# Editing a minibinder against a HIRAN domain-containing protein

The target, a HIRAN domain-containing protein from Hymenobacter sp.: MIALADISDEYLFTKGAVFRKLNKEHDINANFPAHYDYMLISHPDEEETMMFINVTFGSIKAGYIASYVKADQFLYRATGEEIKRSLGTERVFYCEH

The starting binder, 91 residues long: MSEEAERIREKLLKALKERYDAKIELYVQKVPDAFLVLLLLKEGGKTRIILFAIQVSEKGEKPKYIVDYASPLNEEISEEIAEFMEEVLNQ

Predicted complex (target, then binder):
Amino acid sequence: MIALADISDEYLFTKGAVFRKLNKEHDINANFPAHYDYMLISHPDEEETMMFINVTFGSIKAGYIASYVKADQFLYRATGEEIKRSLGTERVFYCEH
Amino acid sequence: MSEEAERIREKLLKALKERYDAKIELYVQKVPDAFLVLLLLKEGGKTRIILFAIQVSEKGEKPKYIVDYASPLNEEISEEIAEFMEEVLNQ
């Protein structure tokens, strides 16, 4: 995994990209999940919009829309800047494979 | 994208489009120890979003796939689809 803070603002992410955000609440209460996972996908109805879906397995939030991300309509990609604006950079990692 | 994730996506997408009369989008991504599958079913103006996980056992002569779902919504259709995906992958 690569820290989001270390990724260029100009980097282009495509649909299917997964980001992991570590949950600091887990440090004080183990009943909270250790992390949340978000997958970047294209909005089904809006061409210039992408969205993050919660893909944290076993979470009550799994399958819910977490946020919306503005995308380049011609490239269908989101910049590192837009990802950082949506998820923040603190404790956020790109799950590269 | 891993090549295996793309093969899984293509195989599942073809099978789902043949089985369901709905507009389908499918995302498959490799993560540690699993493939995450996000399914969007658009039917009658309503979009259902369902998360699955695929685990692969490579014991024996060929890979065996186990499909599980994790959506708190749409539990009945999620279970049906997970079973179908598992059948498709293990053919």
């Amino acid at each position: 995994m690569i820290a989001l803070a270390d990724i260029s603002d100009e980097y282009l992410f495509t649909k299917g990209a997964v980001f992991r955000k570590l949950n600091k609440e887990h440090d004080i209460n183990a009943n909270f999940p250790a992390h949340y996972d978000y997958m970047l996908i294209s909005h089904p109805d809006e061409e210039e919009t992408m969205m993050f879906i919660n893909v944290t397995f076993g979470s009550i939030k799994a399958g819910y829309i977490a946020s919306y991300v503005k995308a380049d309509q011609f490239l269908y990609r989101a910049t590192g800047e837009e990802i950082k604006r949506s998820l923040g950079t603190e404790r956020v990692f790109y799950c590269e494979h | 994208m891993s090549e295996e994730a793309e093969r899984i996506r293509e195989k599942l997408l073809k099978a789902l489009k043949e089985r369901y009369d709905a507009k389908i989008e499918l995302y498959v991504q490799k993560v540690p120890d699993a493939f995450l599958v996000l399914l969007l079913l658009k039917e009658g103006g309503k979009t259902r979003i369902i998360l699955f996980a695929i685990q692969v056992s490579e014991k024996g002569e060929k890979p065996k796939y186990i499909v599980d779902y994790a959506s708190p919504l749409n539990e009945e259709i999620s279970e049906e689809i997970a079973e179908f995906m598992e059948e498709v992958l293990n053919q």

The site combined the target's hydrophobic strand residues Val18, Met39, Ile41 and Ile53 with loops bearing Lys15, Pro44, Asp45, Val55, Phe57, Ile60 and Tyr64. The binder covered it with a four-stranded sheet and a loop. All structures and changes in binding were computed, and none was checked by experiment.

## 1. K42Q, L51M and I77E

The binder's Lys42 (strand 2) formed a salt bridge with the target's Asp45, Leu51 (strand 3) lay against the target's Val55 and Phe57, and Ile77 (helix 2) made no lasting contact. Set against the starting design, this mutant was a stronger predicted binder and became the parent sequence, the basis for further edits. Gln42 only grazed Pro44 and Asp45, and Glu77 stayed clear. The longer, flexible Met51 additionally reached Ala62, perhaps outweighing the lost salt bridge, although no edit was isolated.

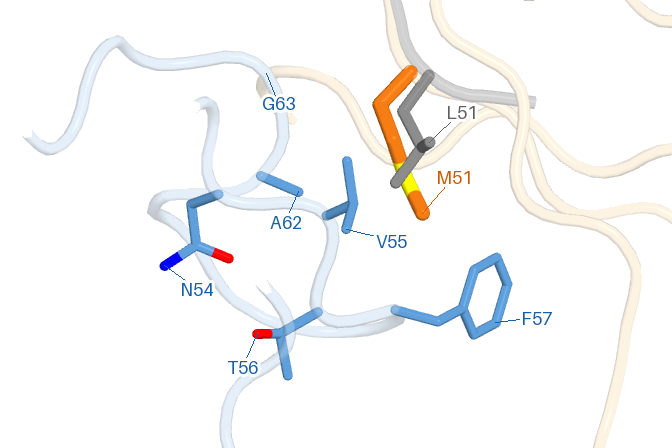
L51M beside the target's Val55, Phe57 and Ala62, with the old side chain gray, the new one orange and target residues blue. Throughout, dashed lines are the polar contacts of just the one model drawn; the text follows the consensus of the predictions, so the two can differ.

## 2. Y27H, L36D and A53S

The binder's Tyr27 (strand 1) rested on the target's Lys15, Met39 and Ile41 and hydrogen-bonded to its Ser42 backbone. Leu36 (strand 2) touched Val55, and Ala53 (strand 3) touched Phe57. The mutant's predicted hold was far weaker, and it was discarded. No reliable binding arrangement emerged; polar groups probably suited this oily surface poorly.

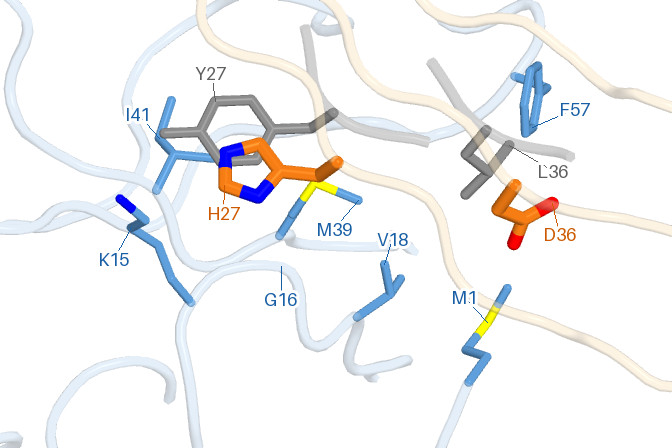
Y27H and L36D with the target's Lys15, Met39, Ile41 and Phe57.

## 3. Y27W, L38I and A53V

Alongside Tyr27 and Ala53, this mutant changed the binder's Leu38 (strand 2), which contacted the target's Met39, Ile53 and Val55. The edits were predicted to destabilize binding greatly and were dropped. The complex could not be modelled with confidence. All three replacements were hydrophobic, suggesting that shape mattered too.

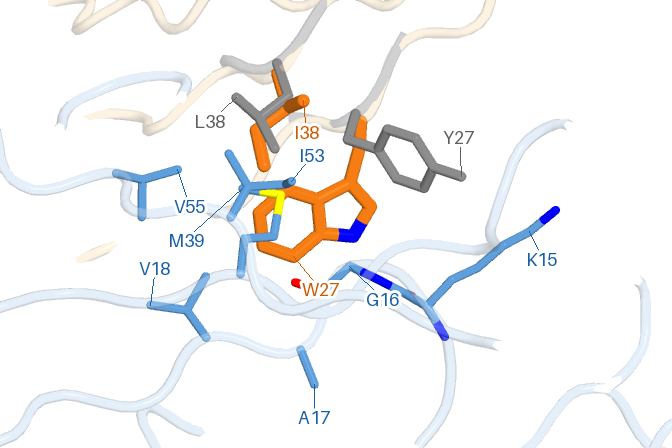
Y27W and L38I, laid onto the earlier design's pose, near the target's Lys15, Met39, Ile53 and Val55.

## 4. P32K, L40M and I49M

The binder's loop residue Pro32 brushed the target's Arg20, Leu40 (strand 2) met Ile41, and Ile49 (strand 3) met Ile53 and Gly63. The prediction was a severely impaired binder, so the parent sequence stayed. Its placement was uncertain. Lysine may have repelled Arg20, or the methionines may have fitted less snugly.

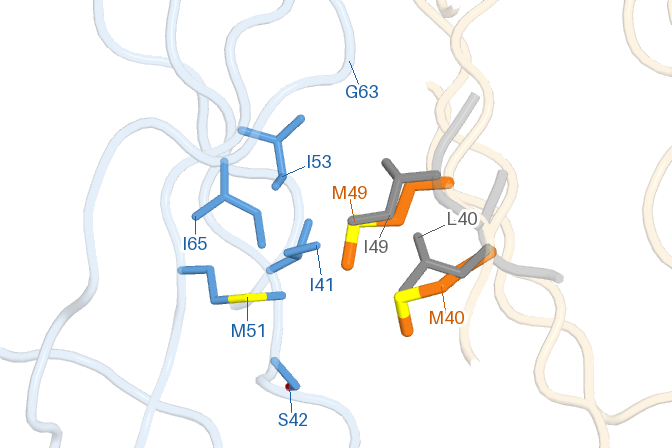
I49M and L40M near the target's Ile41, Ile53 and Gly63.

## 5. V31I, A34Q and L36I

The binder's Val31 (strand 1) touched the target's Val18; on strand 2, Ala34 had no steady partner and Leu36 touched Val55. Predicted affinity moved upward, and the mutant became the parent sequence. Ile31 kept Val18, Gln34 skimmed Phe57, and Ile36 added Met39. Fuller hydrophobic coverage plausibly helped.

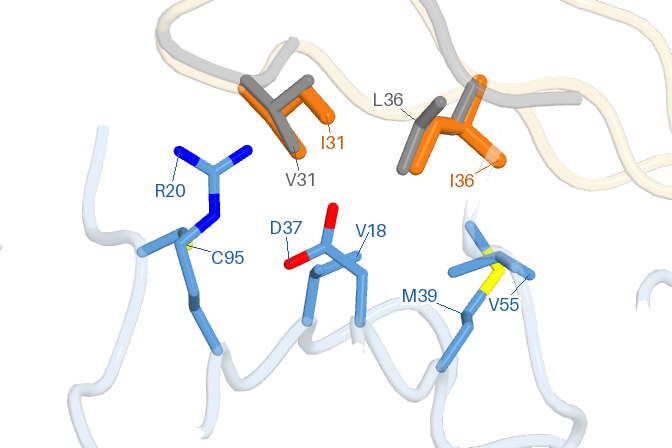
L36I and V31I near the target's Val18, Met39 and Val55.

## 6. E25D, Y69P and P72A

The binder's Glu25 (strand 1) had no regular contact, Tyr69 (strand 4) grazed the target's Phe57, and Pro72 (loop) lay on Ile60 and Tyr64. For predicted binding, the edits were beneficial and were carried forward. Asp25 and Pro69 stood clear. Ala72 kept Ile60 and formed a backbone hydrogen bond with the target's Ala62, possibly because alanine has the amide hydrogen that proline lacks. The binder's Ile31, Gln34 and Ile36 settled onto Phe57, while Asp68 left it and Asp33 lost a salt bridge with Arg20.

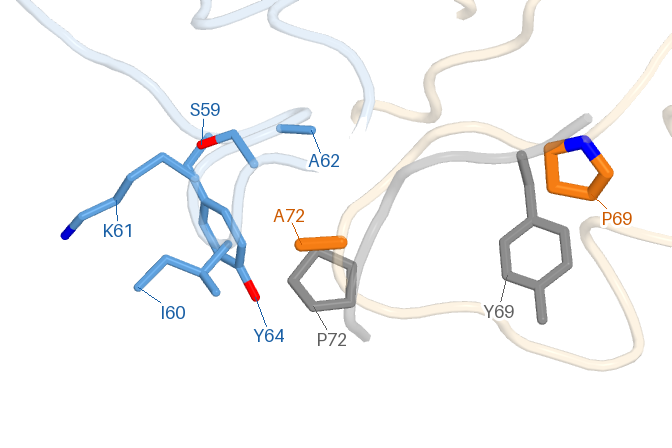
P72A and Y69P near the target's Ile60, Ala62 and Tyr64.

## 7. K30Y, Q42W and A70W

The binder's Lys30 (strand 1) lacked a steady partner, Gln42 brushed the target's Pro44 and Asp45, and Ala70 (loop) touched Phe57. Against the parent sequence, this mutant was a much weaker predicted binder and was rejected. Tyr30 stayed clear, Trp42 met Pro44 and Trp70 met Phe57, which Ile31 lost. Crowding was possible, but these contacts hardly explained so large a decline.

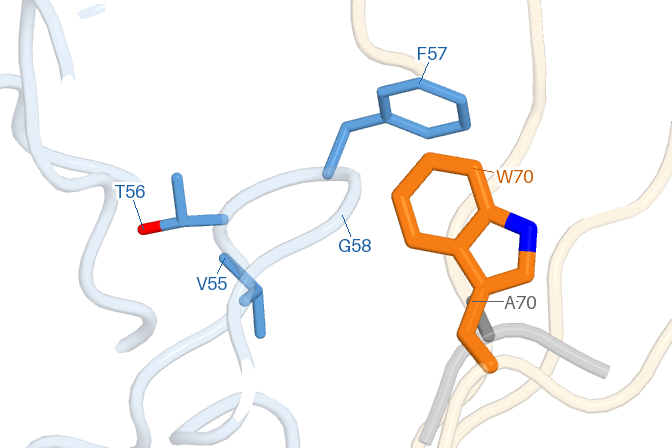
A70W beside the target's Val55 and Phe57.

## 8. Y27Q, L38Y and L40A

The binder's Tyr27, Leu38 and Leu40 together covered the target's Met39, Ile41 and Ile53. The mutant's modelled grip was far weaker, and it was set aside. No trustworthy pose was found. Glutamine and alanine probably removed packing surface, while Tyr38 may have been too bulky.

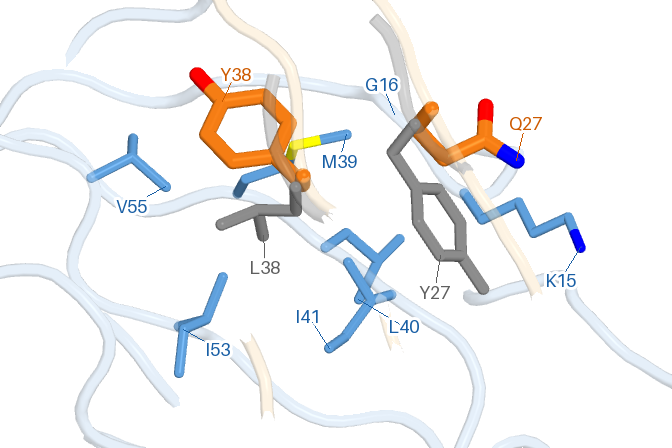
Y27Q and L38Y near the target's Met39, Ile41, Ile53 and Val55.

## 9. K30L, Q34R and T47V

The binder's Lys30 made no lasting contact, Gln34 lay against the target's Phe57, and Thr47 (strand 3) against Pro44. The edits were predicted to be about neutral for binding, and the parent sequence was retained. Leu30 stayed clear, while Arg34 and Val47 kept the same partners, suggesting tolerant positions.

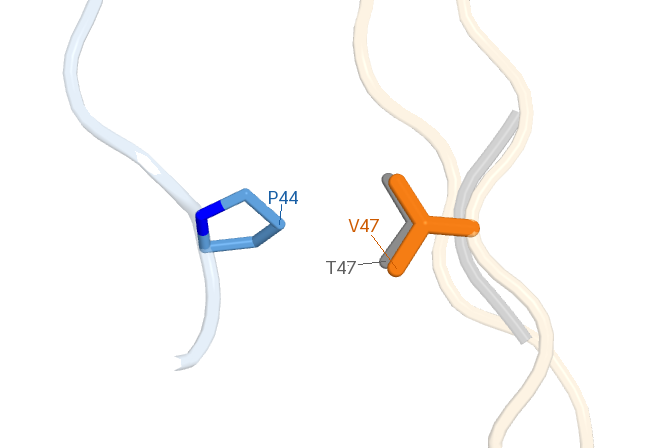
T47V beside the target's Pro44.

## 10. S2L, Y27Q and Q42I

The binder's Ser2 (loop) grazed the target's His97, Tyr27 bonded to the Ser42 backbone, and Gln42 bordered Pro44 and Asp45. The computed verdict was a greatly impaired binder, which was not kept. Leu2 lost contact and Ile42 met Pro44. Gln27 retained Met39 and Ile41 but lost Lys15 and Ser42. The binder's Gln29 left Gly16 and Val18, and Ala72 lost its hydrogen bond. New contacts, including a backbone bond from Ala70 to the target's Gly58, apparently could not compensate.

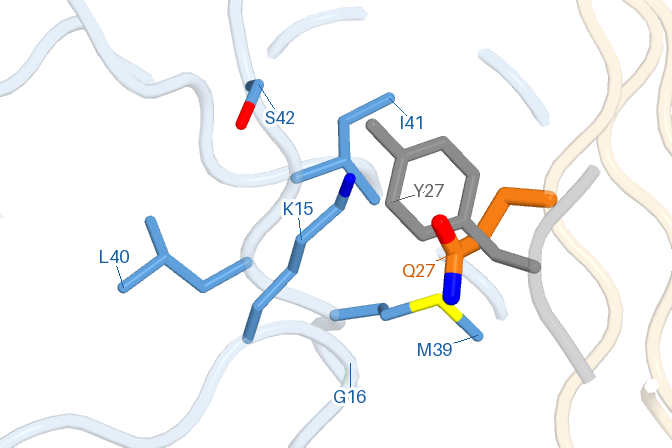
Y27Q near the target's Lys15, Met39, Ile41 and Ser42.

## 11. I31W

The binder's Ile31, on strand 1, touched the target's Phe57. Under this edit, predicted affinity rose, and the mutant became the parent sequence. Trp31 spanned Val18, Asp37, Phe57 and Cys95, so its broad ring probably filled space that smaller side chains had left open. Elsewhere, the binder's Leu40 gained Pro44 and Ile49 gained Ile65, while Met51 lost Ala62.

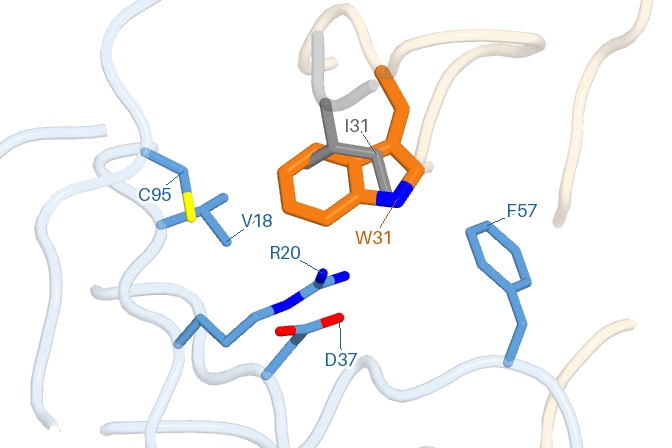
I31W among the target's Val18, Asp37, Phe57 and Cys95.

## 12. Y27M

The binder's Tyr27 contacted the target's Lys15, Met39, Ile41 and Ser42. As far as predicted binding went, the edit was highly detrimental and was dropped. The mutant could not be placed reliably. This lone edit suggested that hydrophobicity was insufficient here: methionine lacked both the flat ring and the hydroxyl of tyrosine.

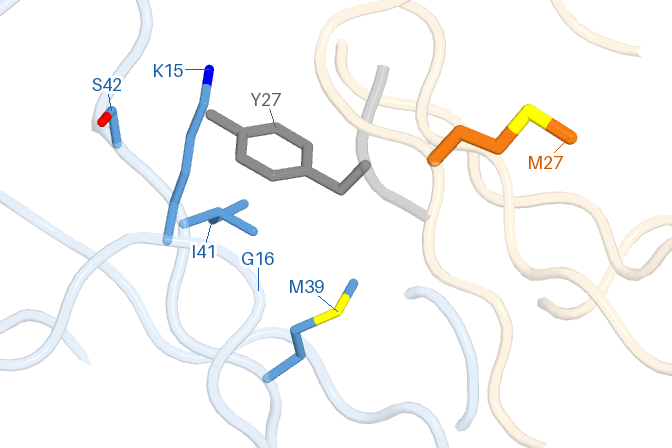
Y27M near the target's Lys15, Met39, Ile41 and Ser42.

## 13. Y27R, Q29K and I36L

Besides Tyr27, these edits replaced the binder's Gln29 (strand 1), which touched the target's Val18 and hydrogen-bonded to its Gly16 backbone, and Ile36, which met Met39, Val55 and Phe57. The mutant was predicted to bind far more weakly than the parent sequence and was discarded. Its pose was unresolved. Positive charges near Lys15 may have compounded the loss of tyrosine.

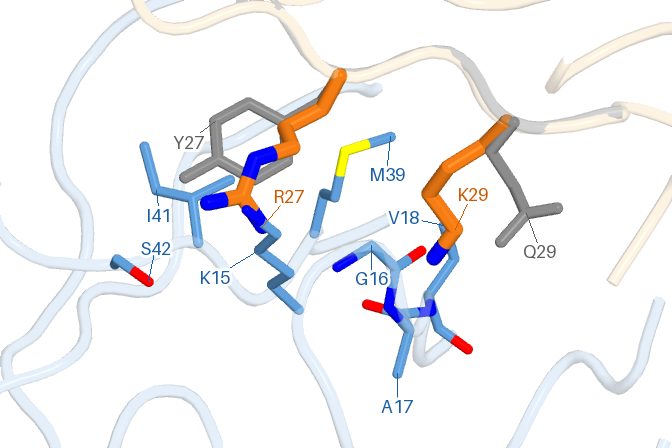
Y27R and Q29K, laid onto the earlier design's pose, near the target's Lys15, Gly16 and Val18.

## 14. Y27A, Q42K and M51L

The binder's Tyr27 held its usual contacts, Gln42 now hydrogen-bonded to the target's Asp45, and Met51 lay on Val55 and Phe57. The mutant's predicted hold was much weaker, and the parent sequence stood. Ala27 merely brushed Gly16 and Met39, Lys42 restored the salt bridge, and Leu51 kept both partners. The binder's Trp31 lost Phe57, Leu38 traded Val55 for Ile41, and Thr47 lost Pro44. Added polar contacts, including Asp25 with the target's Lys15, seemingly could not replace the missing ring.

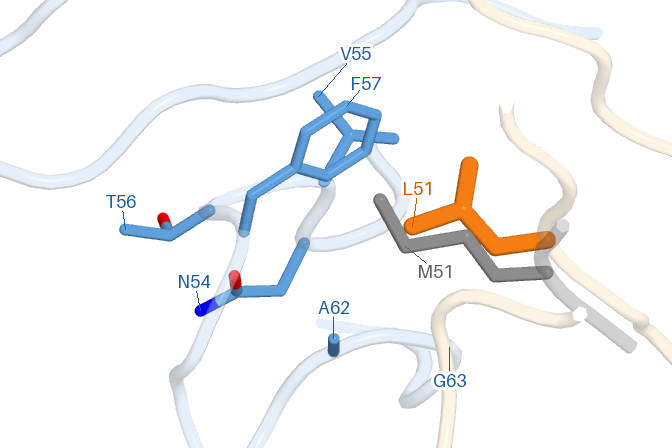
M51L near the target's Val55, Phe57 and Ala62.

## 15. Q42K, M51L and A72P

These edits restored three starting residues, replacing the binder's Gln42 at the target's Asp45, Met51 at Val55 and Phe57, and Ala72 at Ile60 and Ala62. They were predicted to destabilize binding and were not adopted. Lys42 formed its salt bridge, Leu51 kept its contacts, and the binder's Ser71 and Leu73 gained Ala62 and Tyr64, respectively. However, Pro72 lacked the backbone hydrogen bond and Trp31 lost Phe57, the likely costs. The milder decline than in mutant 14 was consistent with retaining Tyr27.

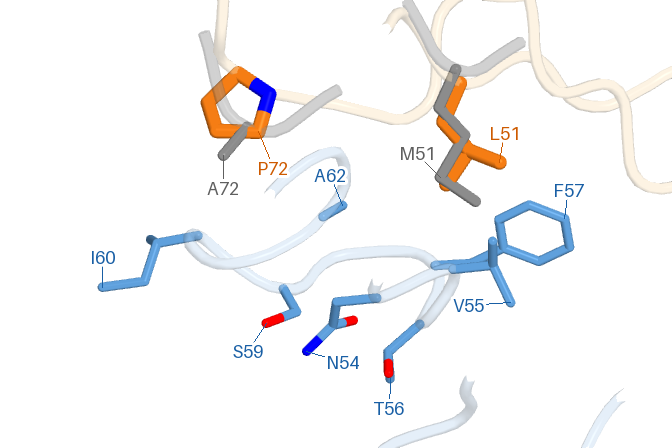
M51L and A72P near the target's Val55, Phe57, Ile60 and Ala62.

## 16. Q29H, L38I and I49V

The binder's Gln29 engaged the target's Gly16 and Val18, Leu38 met Met39, Ile53 and Val55, and Ile49 met Ile53 and Ile65. The mutant was predicted to be a badly impaired binder and was rejected. No dependable complex emerged. Histidine may have missed the hydrogen bond, or altered branching and length may have left gaps.

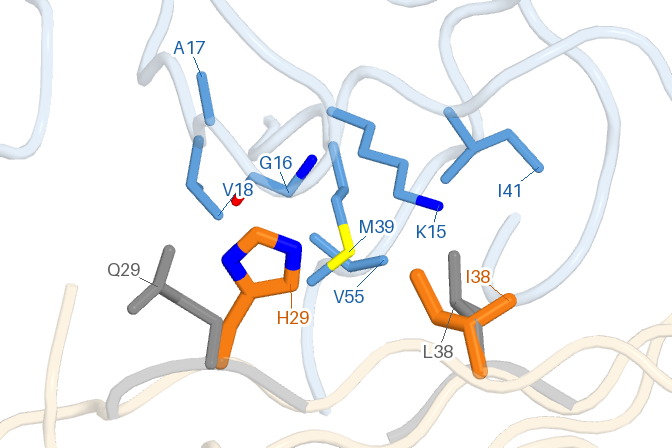
Q29H and L38I, laid onto the earlier design's pose, near the target's Gly16, Val18, Met39 and Val55.

## The final design and the target's preferences

The best design was mutant 11, which also carried the edits of mutants 1, 5 and 6. It was predicted to bind far better than the starting design, with a confidently modelled interface.

Its sequence: MSEEAERIREKLLKALKERYDAKIDLYVQKWPDQFIVLLLLQEGGKTRIIMFAIQVSEKGEKPKYIVDPASALNEEESEEIAEFMEEVLNQ

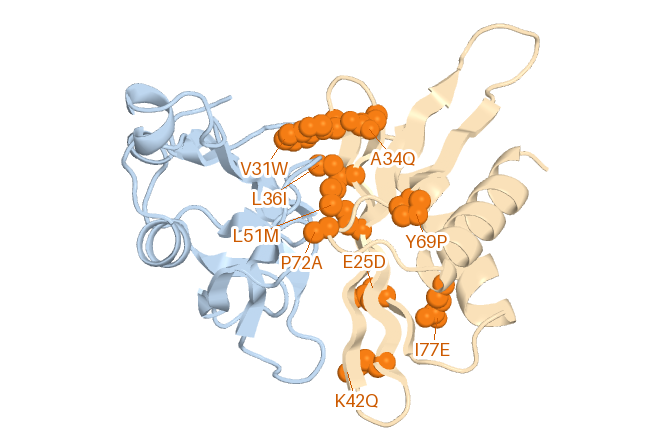
The final complex, with the target pale blue, the binder pale orange and side chains that differ from the start as orange spheres.

The predictions favored a closely fitted hydrophobic sheet with well-placed hydrogen bonds. The clearest preferences, each supported by a single edit, were the binder's Tyr27, covering the target's Met39 and Ile41 and bonding to Ser42, and Trp31, spanning Val18 to Phe57.

Evidence from combined edits favored aliphatic binder residues (Ile36, Leu38, Leu40, Ile49 and Met51) over the target's hydrophobic patch, with small alanines at 53 and 70 beside Phe57. It also favored Gln29, Gln42 and Ala72 as hydrogen-bond partners for the target's Gly16, Asp45 and Ala62. Binder positions 34 and 47 appeared tolerant.

The predictions argued against replacing Tyr27 and, less directly, against reshaping Leu38, putting charge on the hydrophobic patch, enlarging Ala70, or restoring Pro72.